The target is a Rho-binding antiterminator from Bacteroidota. Its binding site spans a helical face, including Y14, D15, E18, A19, A21 and T22, strands carrying D48, Y50, I51 and E56, and loop residues such as P8 and K54.

Here is the target sequence: MATAPYKPISCSFYDELEAHATTGQPCTLTYRTEPDTPPSTYHGIIQDLYIRDKVEYLRLQDGFELRLDNLLALDDKELRNYC

And here is our starting design, a 64-residue minibinder: SEEKMMLYRTILRKVRILMQNGKEYKMGKAFEEVKKEFPNNSDKEIARLFSEAMAFIARYLAAQ

Co-folded model of the target and the binder:
């Protein structure tokens, strides 16, 4: 799990995720949940994006869930932490 | 600002739900929900952000 307080991700990053969820197109997520591990990848279709207690999450169609601030890339697009 | 960012993201999510579940979820309900959650923002600003969010998704779909 993420070990730090949640920081909102960049606007363009979020907008891309919502667009993917809307179209239902397959994507590959690159993420890291633990600081000392290499990044992981996960392939799927984004089912929903939601906010719980000011923390933003995604859920894939197969039930995989992830905090948005753990994301590093969507497909070939590297996502940067703003704010 | 972070508050403005969260307002837009809330609106964008509701636009997605409107497009996916339009029989069960209507614009009027979505608009009232945003007004309740963000009472310090004017109706005009909220309506504009709904229009911007819908335009973004429409452009994205057209590019597919």
């Amino acid at each position: 799990m993420a070990t730090a307080p949640y920081k909102p991700i960049s606007c363009s990053f979020y907008d891309e995720l919502e667009a993917h969820a809307t179209t239902g197109q397959p994507c590959t997520l690159t993420y890291r949940t633990e600081p000392d591990t290499p990044p992981s990848t996960y392939h799927g279709i984004i089912q929903d994006l939601y906010i719980r207690d000011k923390v933003e999450y995604l859920r894939l169609q197969d039930g995989f869930e992830l905090r948005l601030d753990n994301l590093l890339a969507l497909d070939d697009k590297e996502l940067r932490n703003y704010c | 600002s972070e508050e403005k960012m969260m307002l837009y993201r809330t609106i964008l999510r509701k636009v997605r739900i409107l497009m996916q579940n339009g029989k069960e979820y209507k614009m009027g309900k979505a608009f009232e929900e945003v007004k309740k959650e963000f009472p310090n923002n004017s109706d005009k600003e909220i309506a504009r952000l709904f229009s911007e969010a819908m335009a973004f998704i429409a452009r994205y779909l057209a590019a597919q």

Every structure and binding change we discuss is computed, not measured. Each round makes one mutation in the parent sequence, meaning the best design so far.

## Round 1: R16K

We begin on the binder's first helix with R16K. The arginine forms salt bridges with target E18 and D48, hydrogen-bonds to the L49 backbone and rests against A21 and T22. Predicted binding is weaker, so the parent sequence stays. The variant cannot be placed reliably, but lysine's single amino group probably cannot replace arginine's broad guanidinium.

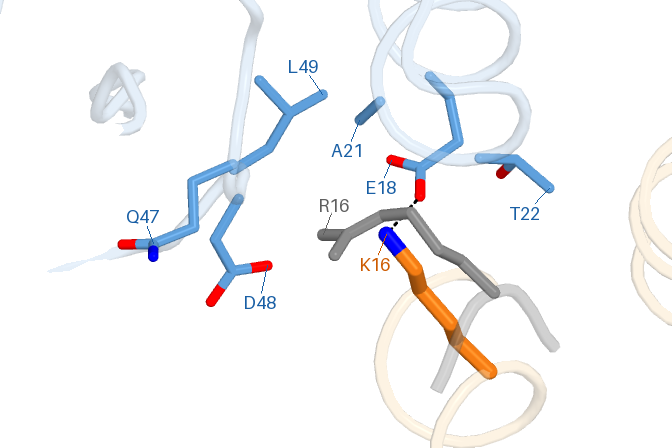
R16K near target E18, D48 and L49, with the old side chain gray, the new one orange and target residues blue. Here and below, any dashes link polar atoms that lie close in one sampled model; the text counts only contacts that most of the models share.

## Round 2: R9S

R9S shortens another first-helix arginine, which pairs with target E56, lies against Y14 and hydrogen-bonds to the backbone of I9 and S10. Predicted affinity falls, and we keep arginine. No dependable bound structure emerges; serine presumably lacks the reach and charge for those contacts.

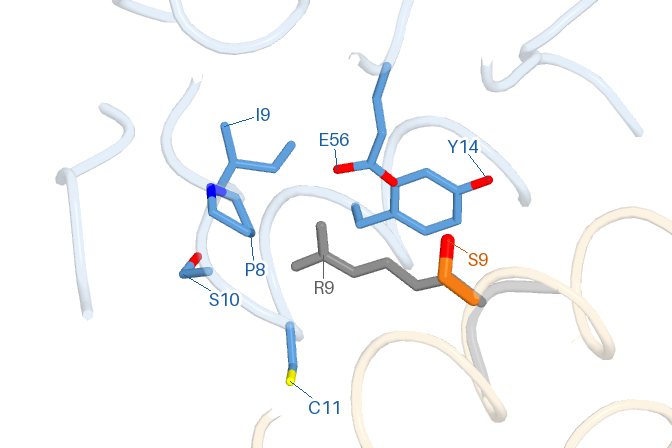
R9S, laid onto the parent's pose, near target I9, S10, Y14 and E56.

## Round 3: F56Y

On the third helix, F56Y adds a hydroxyl to a ring touching target D15 and A19. Predicted binding is about the same, so phenylalanine remains. Tyrosine hydrogen-bonds to the D15 backbone but leaves A19, perhaps an even trade.

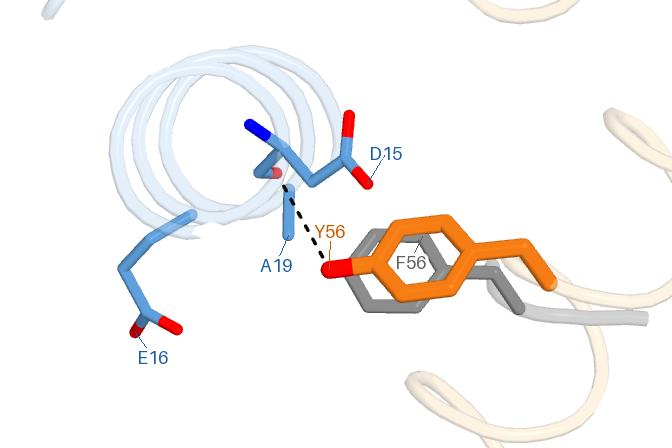
F56Y beside target D15 and A19.

## Round 4: Q20K

Back on the first helix, Q20K replaces a glutamine that hydrogen-bonds to the backbone of target A21. Predicted affinity rises sharply, and this becomes the parent sequence. Lysine bonds to the backbone of both A21 and T22 and leans against T22. That closer fit around T22 may help, though this comparison cannot tell us which feature matters.

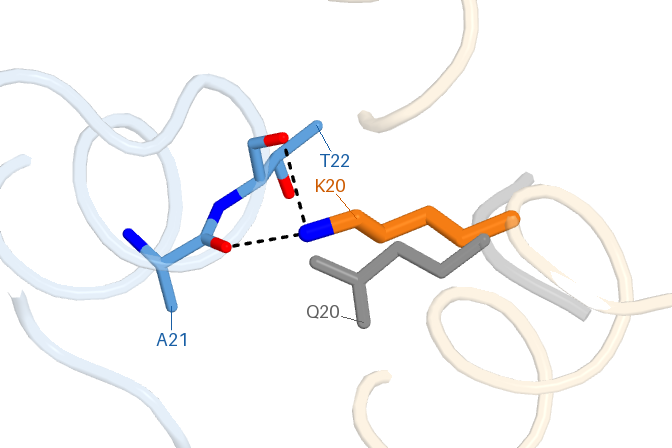
Q20K beside target A21 and T22.

## Round 5: E2M

E2M changes a glutamate at the start of the first helix, against target P8. Predicted affinity hardly moves, and the parent sequence stands. Methionine also touches P8, suggesting that this contact needs no charge, while binder M5 loses target C11.

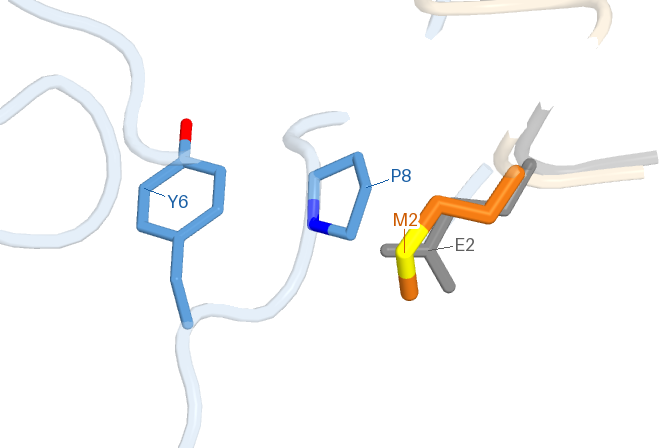
E2M near target Y6 and P8.

## Round 6: R16V

R16V puts a small, branched side chain where arginine bridges target E18 and D48. Predicted binding is much weaker, and we leave the mutation behind. We have no trustworthy pose to inspect, but valine cannot pair with either acid and is also less comfortable in a helix.

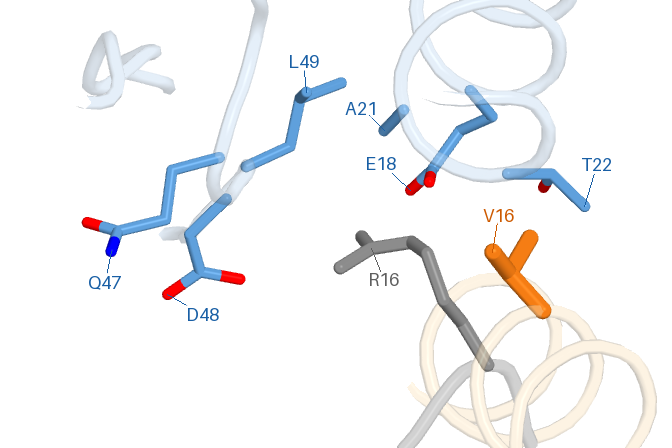
R16V near target E18, D48 and L49.

## Round 7: M6V

Next is M6V, at a first-helix methionine nestled among target P8, I51, K54 and E56. Predicted affinity falls steeply, so methionine stays. Valine only grazes I51, and among other shifts, binder R9 loses its bond to the target S10 backbone. The likely problem is that valine is too short to fill this space.

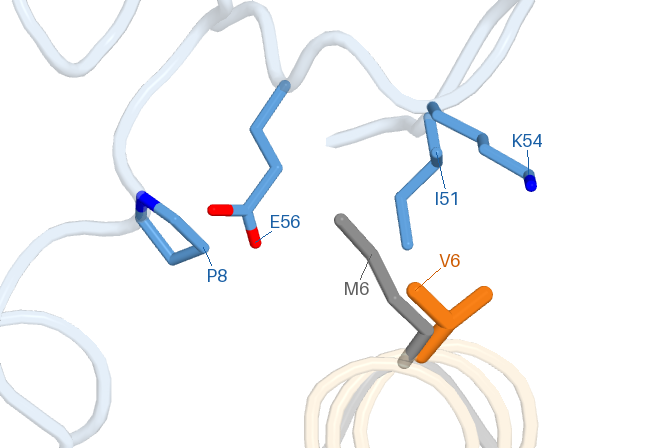
M6V among target P8, I51, K54 and E56.

## Round 8: E2V

With E2V we return to the glutamate beside target P8. There is no appreciable change in predicted binding, and the mutation is not kept. Valine maintains the P8 contact, which apparently accepts quite different shapes.

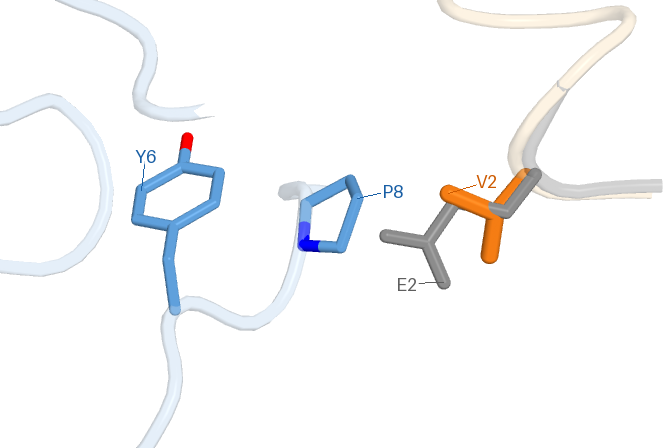
E2V near target Y6 and P8.

## Round 9: L7M

L7M changes a first-helix leucine that has no consistent contact with the target. Predicted binding is stronger, and M7 joins the parent sequence. Methionine makes no lasting contact either, and binder R16 even loses its bond to the target L49 backbone. The contacts do not explain this gain.

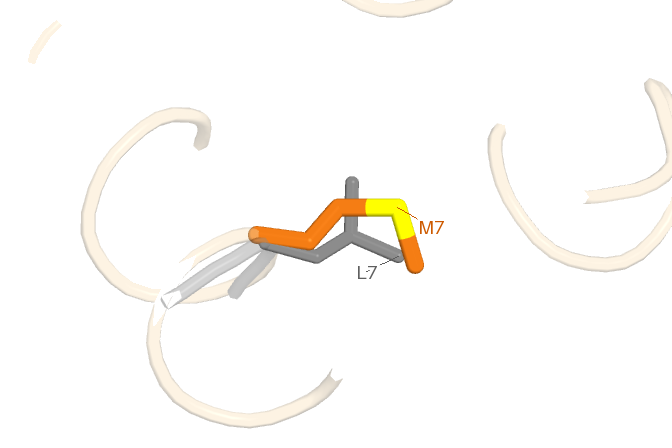
L7M, with no target residue close enough to draw.

## Round 10: Y60L

On the third helix, Y60L replaces a tyrosine lying across target A19, T22 and T23. Predicted affinity rises, so we carry leucine forward. It sits against target E18, A19 and T22, and binder R16 regains T22, although a few contacts elsewhere disappear. A smaller side chain may settle more easily against this helix.

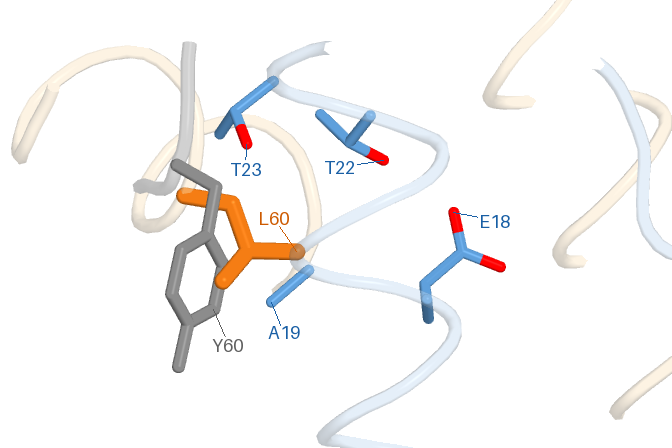
Y60L against target E18, A19, T22 and T23.

## Round 11: E52K

E52K reverses a charge on the third helix, at a position with no regular target partner. Predicted binding is essentially unchanged, and the parent sequence stays. Lysine finds no partner either, which probably explains the indifference.

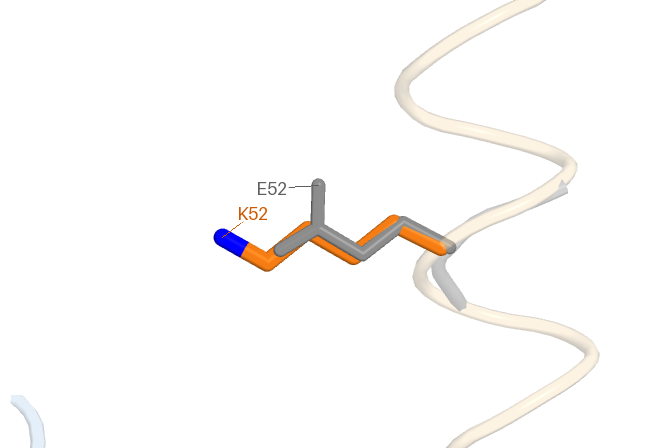
E52K, with no target residue near enough to show.

## Round 12: L60Q

L60Q substitutes a polar side chain for the leucine touching target E18, A19 and T22. Predicted affinity holds roughly level, so leucine remains. Glutamine keeps A19 and T22, suggesting that moderate size matters more here than hydrophobicity.

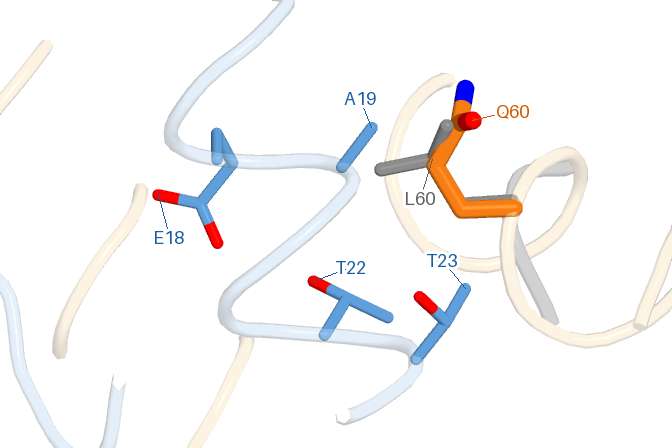
L60Q against target E18, A19 and T22.

## Round 13: K20V

K20V removes the lysine that hydrogen-bonds to the backbone of target A21 and T22. Predicted binding comes out about the same, and we retain lysine. Valine merely brushes T22, so neither those bonds nor the positive charge appears essential. The earlier gain may owe something to removing glutamine, but the contacts leave that unresolved.

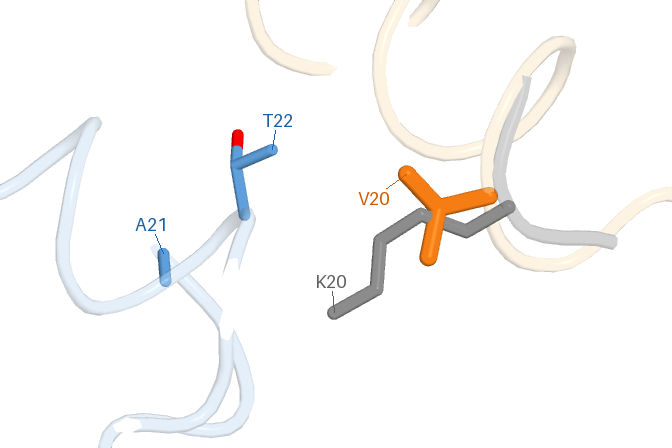
K20V beside target A21 and T22.

## Round 14: R16S

Now take R16S, where arginine pairs with target E18 and D48 and touches A21 and T22. The fall in predicted affinity is large, and arginine stays. Serine hydrogen-bonds to E18 and T22, while binder R13 picks up a salt bridge to target E18. Apparently these cannot make up for one long, charged side chain joining the target's helix and strand.

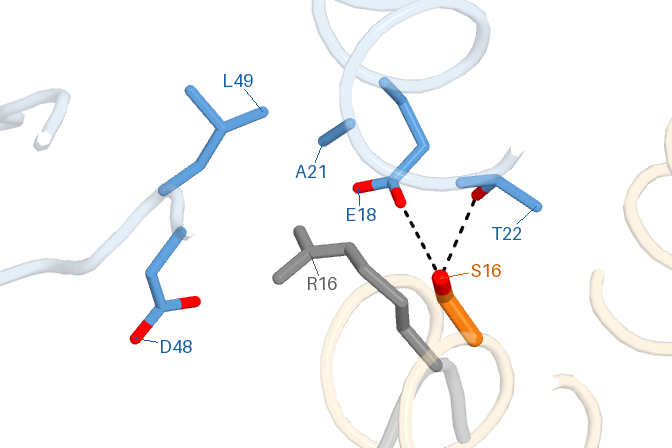
R16S near target E18, T22 and D48.

## Round 15: M6Q

M6Q revisits the methionine among target P8, I51, K54 and E56. Predicted binding changes little, leaving the parent sequence in place. Glutamine touches I51 and K54 and hydrogen-bonds to E56 and the K54 backbone. Set beside valine, this suggests that the position needs reach and can accept polarity.

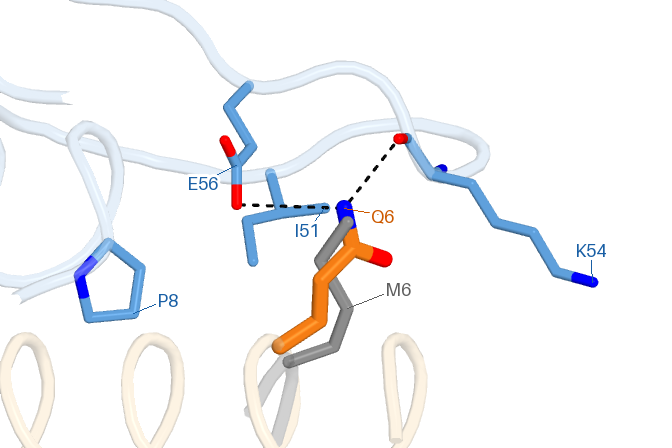
M6Q among target P8, I51, K54 and E56.

## Round 16: E2A

E2A trims the glutamate on target P8 down to a methyl group. Predicted affinity is much as before, and we keep glutamate. Alanine has no persistent target contact, so this position seems to contribute little.

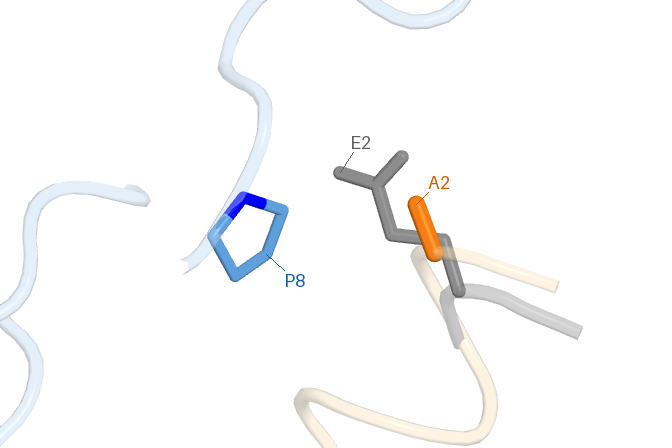
E2A near target P8.

## Round 17: L12H

Midway along the first helix, L12H replaces a leucine resting on target Y14. The variant has weaker predicted binding and is set aside. Histidine leaves Y14 and hydrogen-bonds to target E18, while several contacts shift elsewhere. The new polar bond probably fails to repay the lost hydrophobic packing.

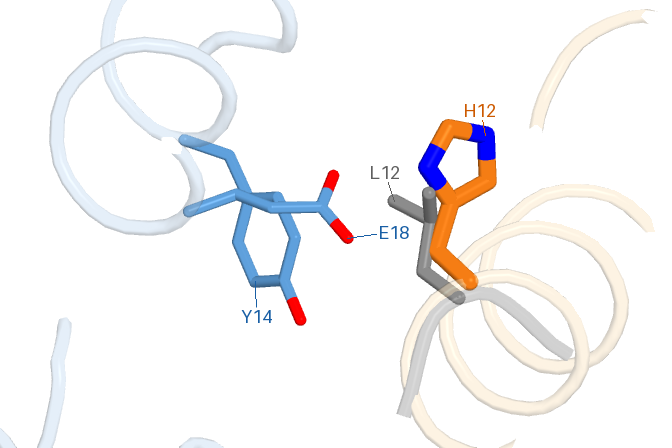
L12H beside target Y14 and E18.

## Round 18: R9F

R9F puts an aromatic ring where arginine engages target E56, Y14 and the I9 backbone. Predicted affinity falls, so the parent sequence stands. Phenylalanine lies against target C11, Y14 and E56, but offers neither the salt bridge nor the hydrogen bond. Together with serine, this suggests that the polar interactions matter.

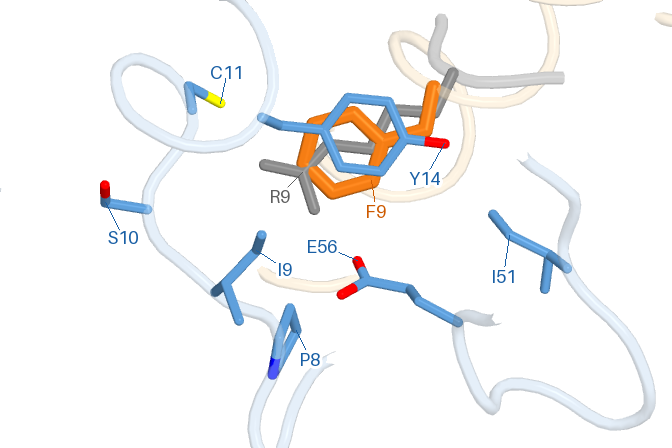
R9F near target I9, C11, Y14 and E56.

## Round 19: R16Q

R16Q places a neutral amide at the arginine linking target E18 and D48. Predicted binding is weaker, and the mutation is dropped. Glutamine hydrogen-bonds to target E18 and T22 but misses D48, pointing again to the two salt bridges as the likely loss.

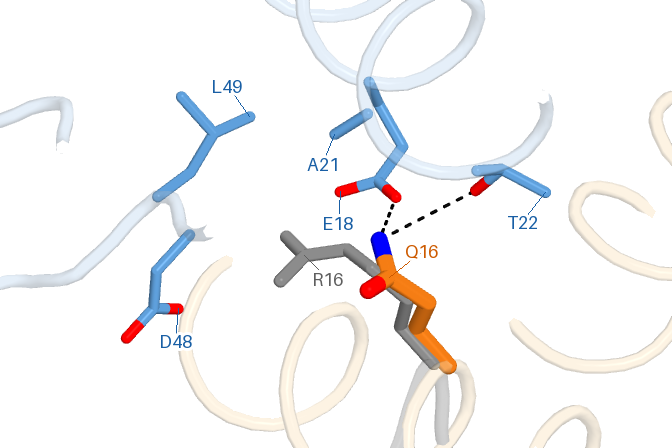
R16Q near target E18, T22 and D48.

## The resulting design

The highest-ranked variant in this series carries L7M, Q20K and Y60L. Its predicted binding is much stronger than the starting design's, and its interface is modelled with confidence.

Here is its sequence: SEEKMMMYRTILRKVRILMKNGKEYKMGKAFEEVKKEFPNNSDKEIARLFSEAMAFIARLLAAQ

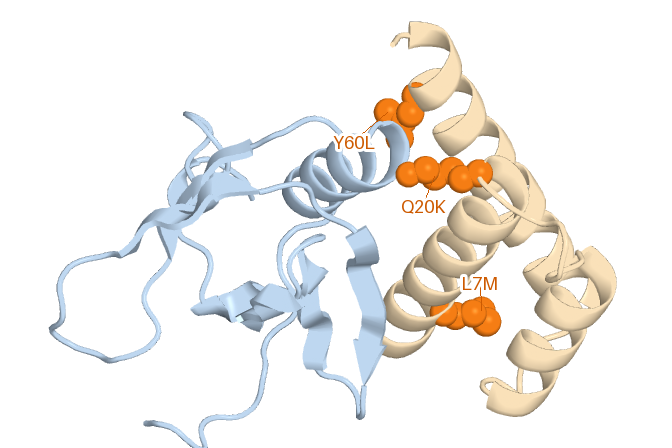
The whole final complex, with the target pale blue, the binder pale orange and side chains that differ from the start as orange spheres.

So what does this target want from a binder? The predictions favor arginines facing its acidic residues: binder R16 between target E18 and D48, and binder R9 against target E56 and the neighboring loop backbone. Binder R13 also pairs with target D48, though no mutation tests its importance.

Around those charges, they favor leucine at binder position 12 against target Y14, and a long, flexible methionine or glutamine at position 6. On the third helix, either phenylalanine or tyrosine serves at 56, while 60 does best with a medium-sized leucine or glutamine. Lysine or valine is preferred to glutamine at 20, and methionine to leucine at 7, for reasons the contacts leave open. Binder positions 2 and 52 tolerate the changes tried.

The mutations to avoid, according to these predictions, are a short, branched residue at binder position 6, histidine at 12, and replacement of the arginines at 9 and 16, including lysine at 16 even though it keeps the charge.